# Reshaping a minibinder for a DUF1330 protein, swap by swap

The target, a DUF1330 domain-containing protein from Actibacterium mucosum: MFEFAVGKAVEGKEEQLFGQYFPQVGPIVGSHGGRPVGGFQVLSYPAGSAEVAFGALFLWPSRAAYDALHADEAFKAVVPLRDEAMSVLNSGNFFDTGAGAEVTLDPAQTYAIVMADHPIEGALLALPAATDTQGRDFAGKTLSILPAETAPECDTRFEIRMNPPA

The starting design, a 74-residue minibinder: MRRYYIVVNEKGKGFLVEVETDDETGLLTIRIKKIESVEEFDEAMRLARAIGTVPPGRLEELRRLRERIAEAAR

This is the structural model for those sequences.
Amino acid sequence: MFEFAVGKAVEGKEEQLFGQYFPQVGPIVGSHGGRPVGGFQVLSYPAGSAEVAFGALFLWPSRAAYDALHADEAFKAVVPLRDEAMSVLNSGNFFDTGAGAEVTLDPAQTYAIVMADHPIEGALLALPAATDTQGRDFAGKTLSILPAETAPECDTRFEIRMNPPA
Amino acid sequence: MRRYYIVVNEKGKGFLVEVETDDETGLLTIRIKKIESVEEFDEAMRLARAIGTVPPGRLEELRRLRERIAEAAR
């Protein structure tokens, strides 16, 4: 399953978040089979929504693996480090793996992520929402990734630039 | 760098996900293929073990996935 997560760091706590929390939580997430697929910068976000500056797509082997992470005492021990350093966190937005697909994302290009009731025409990737997402912003929506220049204007549009590999 | 993952969705369907990053261009390629046979599962398992990750705690889940695929292919 894919997870869509976006957020914003507390001003002045970027080192705590990116330099301390992520390096500590990464191995813990990995021990449950979770993996970041790609990180991105948010260039624009939906009107009327909380400001977000960055995000990632995560790949989880199953929903049970995600739930196991949240029960892990090692994870719980580092969560306060995150909570102090993030002013916005919108995570746990699950999307199904979808039917066979291939997408290539270029860090030199701008993409749109659009949340809608249906796949957007021309989507490079379309992921339907998981049915058990509780209280999440995108319940029942399809995540579509497409070139920003071809994406429709709508209230659920993020414009992103993929982070280059480390 | 290329990695393979076996993913089980909420409907119990299995997928092979390949994630590839080109170190020179930074291009990120994601390939998703539904696993529809025991032969496809066994190949996916071989790839994930060799060029990816299969956490030991998933082995029972993956054994059950293989059984479901075998039953559905009947």

The site combines exposed strand backbone with hydrophobic side chains. The binder's third strand pairs with the target's A101, V103 and L105, while its first two strands cover the target's V37 and L59. Its second helix reaches target P61.

Every structure and binding effect here is computed, not measured. Each round swaps binder residues in the incumbent, the best design so far.

## Round 1: I30L/P55L/R58S

What happens to binding when the binder carries I30L/P55L/R58S?

Prediction: Binding probably stays level.

Binder L30 does what isoleucine did, resting on target V37 and V103 and keeping the backbone hydrogen bond to V103. In a binder loop, L55 settles against target H32 and G33, where proline only grazed the surface, but S58 gives up the contact with target P61. Gain and loss may cancel.

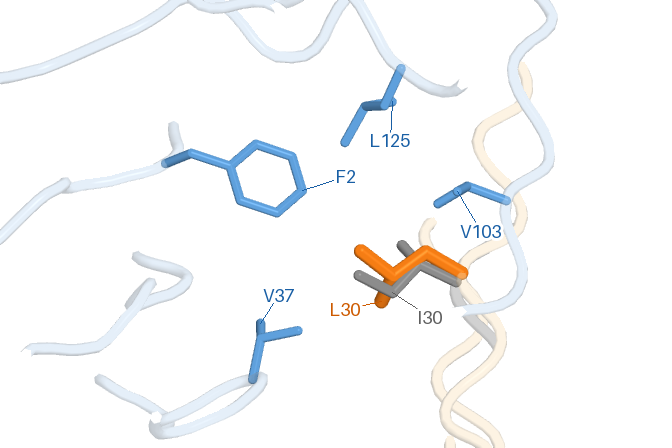
I30L near target V37 and V103, with the old side chain in gray, the new one in orange and target residues in blue. The close-ups each come from a single predicted structure, whose polar contacts are dashed; the description keeps to bonds found in a majority of the models.

## Round 2: Y5W/E10V/I32L

Where does Y5W/E10V/I32L land relative to the incumbent?

Prediction: On par.

Binder W5 loses the tyrosine's contacts with target R35 and L59, though its neighbors Y4 and I6 pick up R35. V10 trades hydrogen bonds to target T131 for contact with D96, and L32 keeps target F2 but leaves T97. The first strand seems able to rearrange at little net cost.

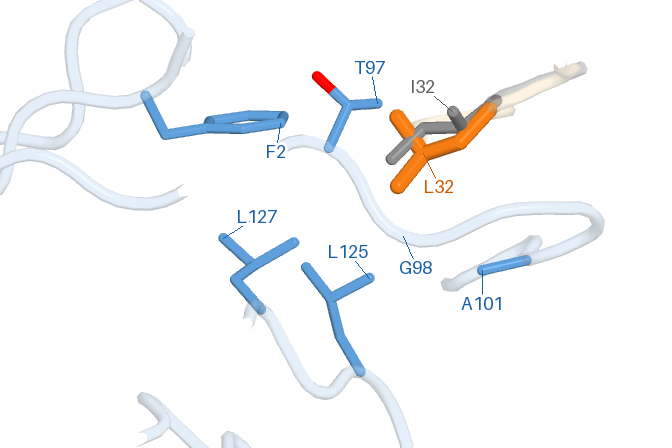
I32L with target F2, T97 and A101.

## Round 3: V17L/L28Q/R31Y

Does V17L/L28Q/R31Y bind more tightly than the incumbent?

Prediction: No; binding is far weaker.

Binder L17 adds target F2 to its contact with L59. Q28 hydrogen-bonds to the backbone of target V37, but puts a polar amide against a hydrophobic side chain. Y31 still touches target E102 without the arginine's salt bridge. Either of these last two changes could be costly.

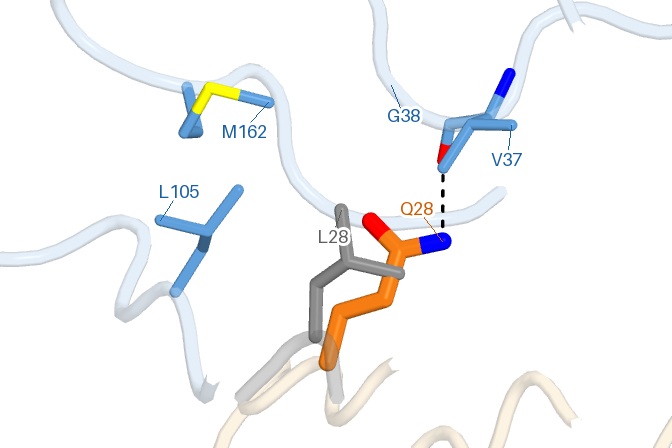
L28Q with target V37, G38 and L105.

## Round 4: Y5F/R31H/I32Q

How does binding respond to Y5F/R31H/I32Q?

Prediction: Binding probably deteriorates.

Binder F5 preserves the tyrosine's packing on target R35 and L59. Q32 gains hydrogen bonds to the backbone of target G98 and G100, though it brings a polar group beside F2. Histidine, mostly uncharged at neutral pH, loses the salt bridge from binder position 31 to target E102, making that ion pair a suspect again.

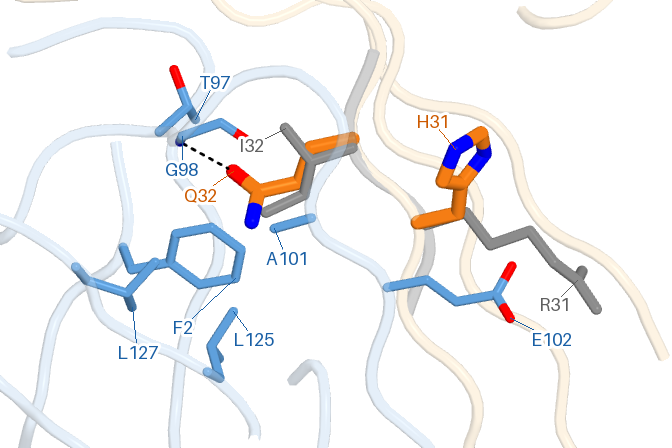
I32Q and R31H with target F2, T97, G98 and E102.

## Round 5: F15W

Where does F15W stand against the incumbent?

Prediction: About level.

Binder F15, on the second strand, lies against the target loop at T97 and G98. Tryptophan extends to A99 and adds a hydrogen bond to T97. The larger ring fits, but the extra contact brings no clear predicted benefit.

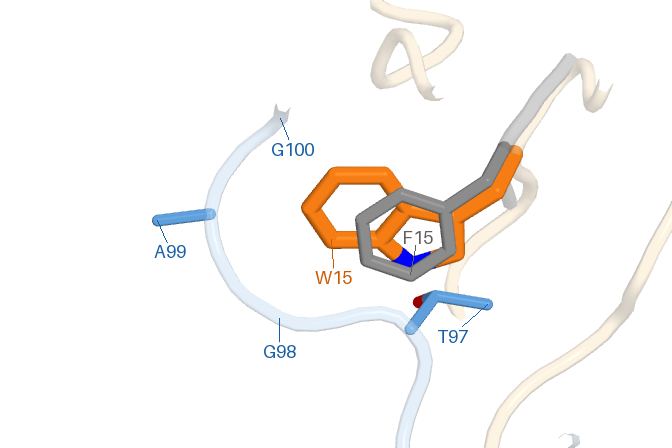
F15W beside the target loop from T97 to G100.

## Round 6: E10M/L28M/I30T

Is E10M/L28M/I30T a tighter binder than the incumbent?

Prediction: No; it binds much more weakly.

Binder M10 loses the hydrogen bonds to target T131, while M28 keeps target V37 and adds G38. T30 retains its backbone bond but stops packing on target V37 and V103. The pose shifts, and binder Y5 and V7 leave target L59. A small polar residue in the hydrophobic seat at position 30 is a plausible cause, though it is not tested alone.

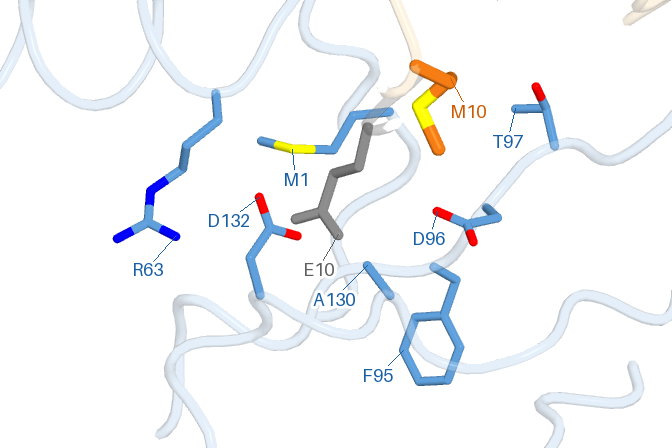
E10M with target M1, D96 and D132.

## Round 7: I32V

What does I32V do to binding?

Prediction: Binding probably holds steady.

Valine is one carbon shorter than isoleucine, yet it still meets target F2 and T97, and its backbone now pairs with G100 as well as A101. Binder position 32 appears tolerant among aliphatic side chains.

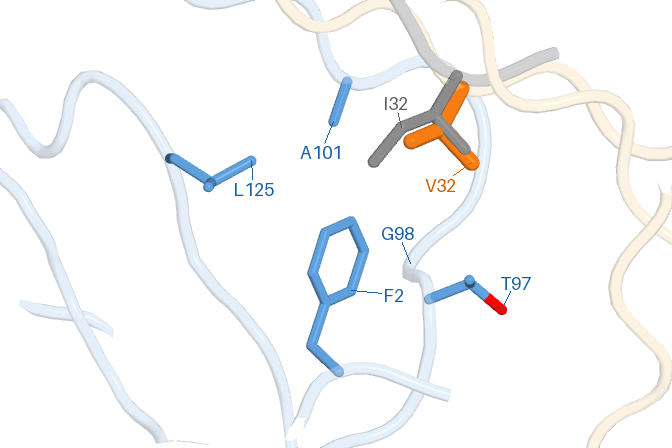
I32V with target F2, T97 and A101.

## Round 8: R58L

Where does R58L land relative to the incumbent?

Prediction: Above it.

Arginine and leucine both lean on target P61 from the binder's second helix, but leucine offers the nonpolar proline ring a compact, uncharged partner. Binder P55 also settles onto target H32 and G33. A better hydrophobic match probably explains the gain, which fits the lack of one in the serine variant. R58L is carried forward.

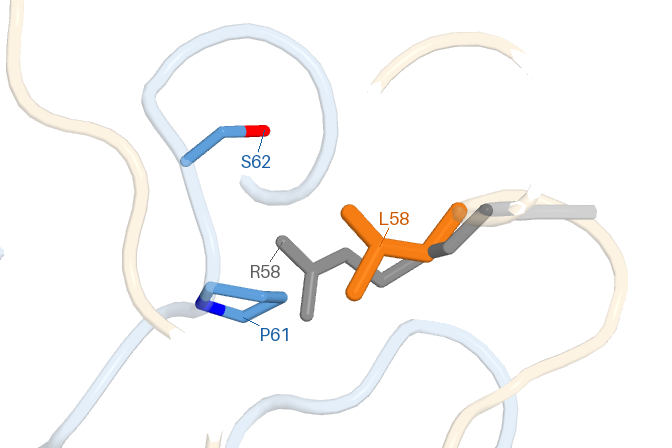
R58L with target P61 and S62.

## Round 9: Y5F/E10D/I30K

Does Y5F/E10D/I30K bind more tightly than the incumbent?

Prediction: No; binding is far weaker.

The variant yields no reliable binding geometry, so its contacts cannot be read. In the incumbent, binder Y5 covers target R35 and L59, E10 hydrogen-bonds to T131, and I30 sits against V103. The first two swaps are conservative, whereas I30K puts a charge in a hydrophobic spot and looks the likeliest culprit.

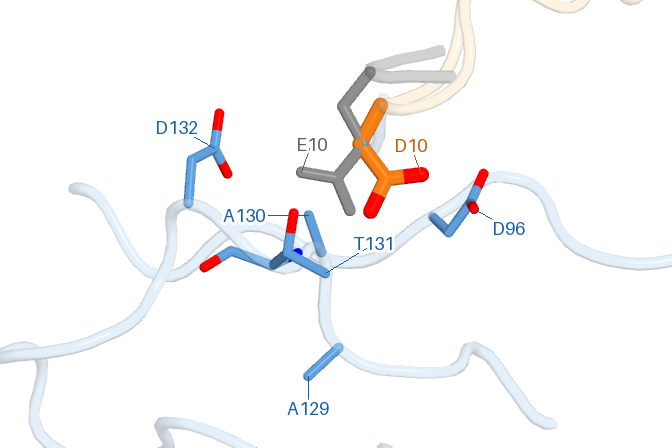
E10D, with the variant overlaid on the incumbent's pose, near target D96, T131 and D132.

## Round 10: E10D

What happens to binding with E10D alone?

Prediction: Binding probably stays level.

The shorter acid keeps hydrogen bonds to the backbone of target T131 and D132. It loses the bond to the T131 side chain, but also escapes nearby like charges on target D96 and D132. This result points the previous round's suspicion toward the other swaps.

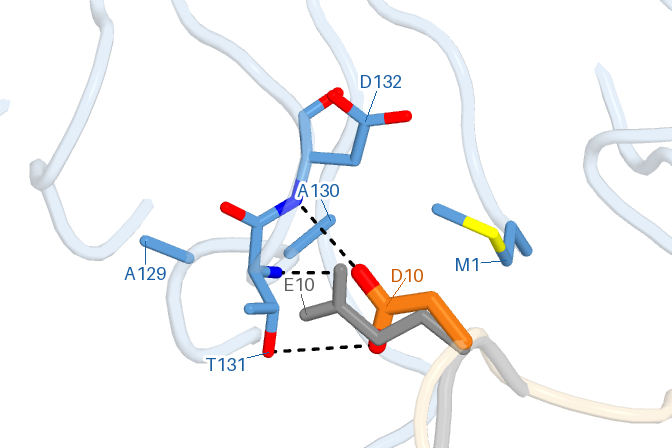
E10D with target M1, T131 and D132.

## Round 11: I6M

Where does I6M fall relative to the incumbent?

Prediction: On par.

Like the isoleucine before it, binder M6 only brushes target P61. A longer, more flexible side chain apparently has little to work with in this arrangement of the first strand.

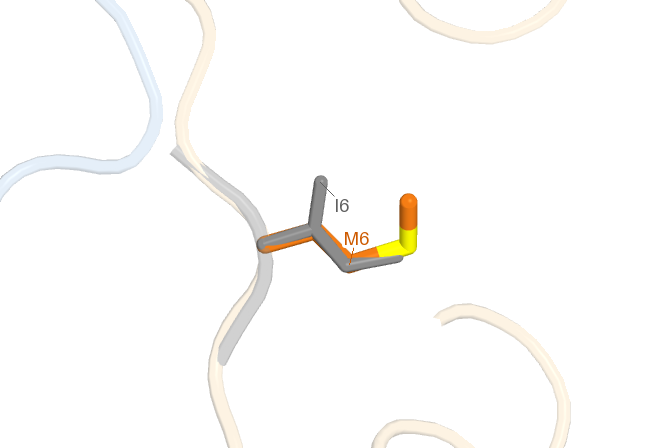
I6M, with no target residue near enough to draw.

## Round 12: Y4F/I6M/T21V

Does Y4F/I6M/T21V hold the target more tightly than the incumbent?

Prediction: Yes, it binds more tightly.

Binder position 4, previously without a stable contact, now lays phenylalanine on target R35 and L59. M6 spreads across target R35, L59, W60 and P61, and V21 meets target P165. Binder V8 joins the packing and N9 pairs with the backbone of target P61, while Y5 and V7 let go.

Side chains alternate faces along a strand, so this handover from odd to even positions suggests that the first strand has reseated itself. I6M alone made no clear difference, so the predicted gain belongs to the set. All three swaps are carried forward.

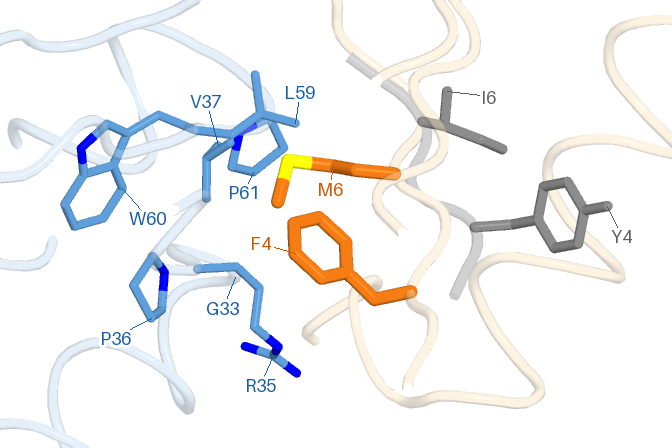
I6M and Y4F with target R35, L59, W60 and P61.

## Round 13: L28I/P55H/L58F

How does binding change with L28I/P55H/L58F?

Prediction: Binding probably deteriorates.

Binder I28 keeps its backbone bond to target L105 but no longer packs on V37 or L105, perhaps because isoleucine branches closer to the backbone. H55 retains target H32 and loses G33, and F58 slides off target P61 toward A64. Any of these losses could contribute.

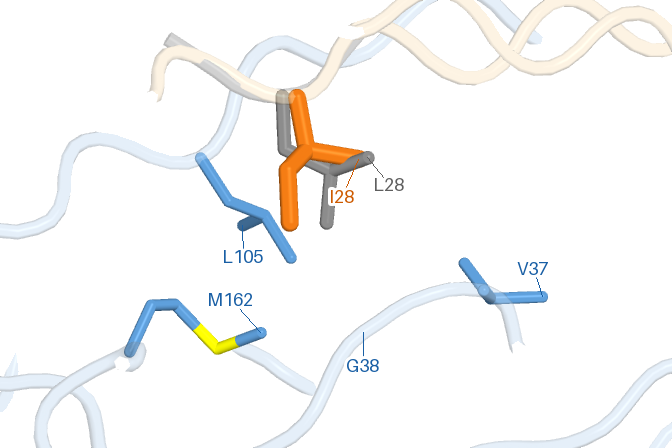
L28I with target V37, L105 and M162.

## Round 14: L28W

Where does L28W land relative to the incumbent?

Prediction: Roughly level with it.

Tryptophan keeps target L105, hydrogen-bonds to the backbone of V37, and reaches P107 and the stretch from M162 to P165. However, it stops packing on V37, as does binder V19, and binder F4 leaves target L59. New contacts at the edge seem to be offset by losses at the center.

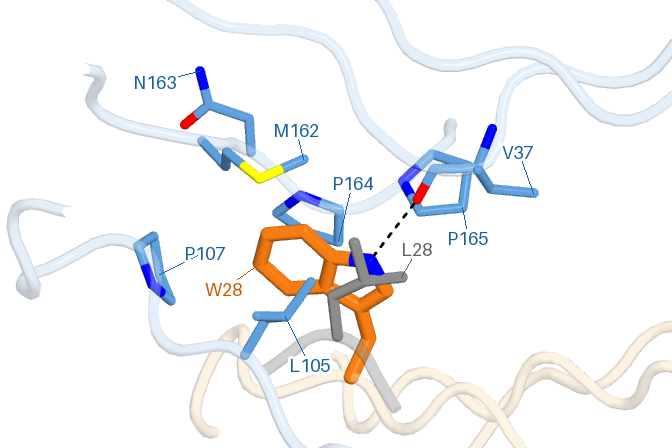
L28W with target V37, L105, P107 and M162 through P165.

## Round 15: L28I/P55A/E61K

Does L28I/P55A/E61K bind more tightly than the incumbent?

Prediction: No; binding is weaker.

Binder I28 again loses its packing on target V37 and L105, and A55 loses target G33. Binder K61 touches target A64 in place of the glutamate's hydrogen bond to target S62. Both L28I variants also replace binder P55, so those effects cannot be separated.

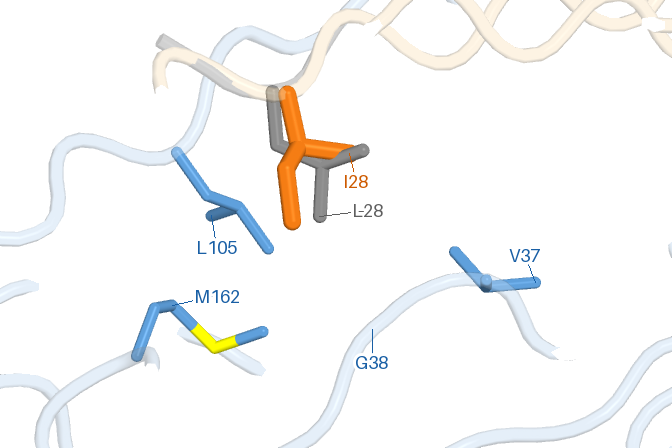
L28I with target V37, G38 and L105.

## Round 16: V8F/F15Y/R31L

What happens to binding when the binder carries V8F/F15Y/R31L?

Prediction: Binding probably deteriorates sharply.

Binder F8 keeps target L59 and P61 and reaches M1 and T97, but neighboring N9 loses its backbone bond to target P61, perhaps displaced by the bulky ring. Y15 only skims target T97, which phenylalanine pressed against. L31 cannot form the salt bridge to target E102.

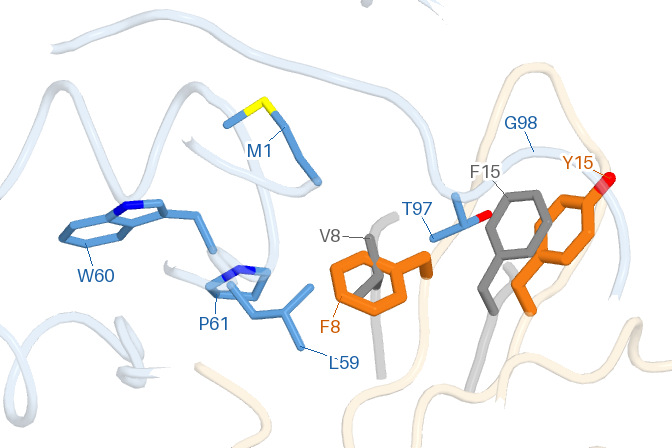
V8F and F15Y with target M1, L59, P61 and T97.

## Round 17: M6I/L27V/L28Y

Where does M6I/L27V/L28Y land relative to the incumbent?

Prediction: Far below it.

Binder I6 merely grazes target P61, and the first strand returns to its earlier contacts, with Y5 and V7 on target L59 in place of F4 and V8. V27 keeps target D106 but loses T104. Y28 gives up packing on target L105 while reaching M162 and N163. The reversal suggests that M6 helps hold the newer arrangement, though the other swaps may share the blame.

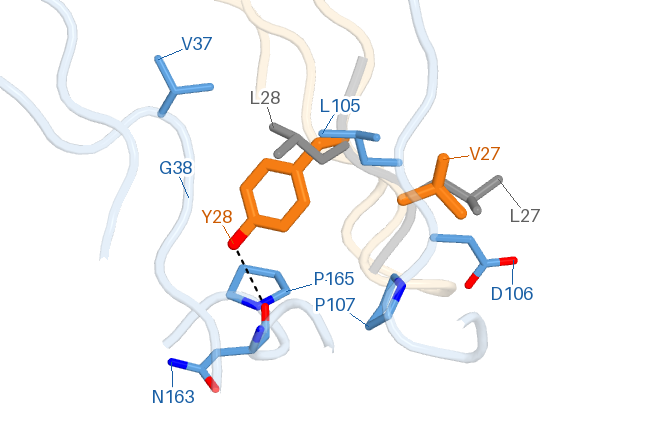
L28Y and L27V with target V37, L105, D106 and N163.

## The overall best design

The round 12 design, Y4F/I6M/T21V/R58L relative to the start, is the best. It is predicted to bind far better than the starting design, with a confidently modelled interface.

Its sequence: MRRFYMVVNEKGKGFLVEVEVDDETGLLTIRIKKIESVEEFDEAMRLARAIGTVPPGLLEELRRLRERIAEAAR

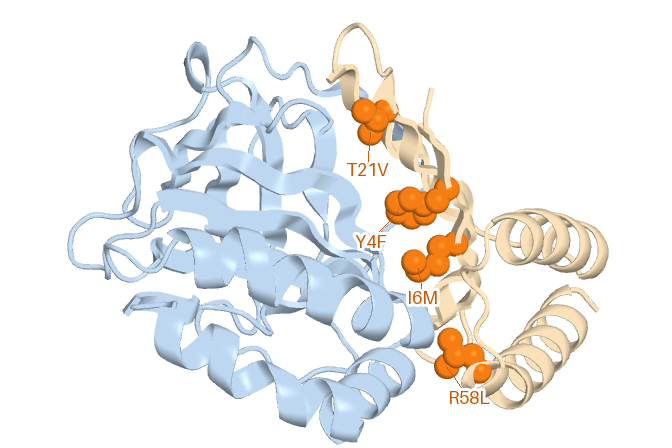
The final complex, with the target in pale blue, the binder in pale orange and the changed side chains as orange spheres.

## What this target wants

The predictions favor a binder strand paired through positions 28, 30 and 32 with target L105, V103 and A101. Position 30 suits isoleucine or leucine, and 32 accepts either or valine. Leucine serves well at 28, where only the tryptophan variant matches it. Binder R31 is worth keeping for its salt bridge to target E102, since every variant without it fares worse, although each carries other swaps.

They also favor hydrophobic cover over target L59 and P61: F4, M6 and V8 together on the binder's first strand, and leucine at 58 on the helix. Binder V21 against target P165 belongs to the same favored design, while positions 10 and 15 tolerate some change.

The choices to avoid, as far as combined swaps can show, are polar or charged residues at binder positions 28, 30 and 32, isoleucine at 28, and a bulky ring at 8. Extra contacts at the rim offer little predicted benefit when they cost packing on target V37 and L59.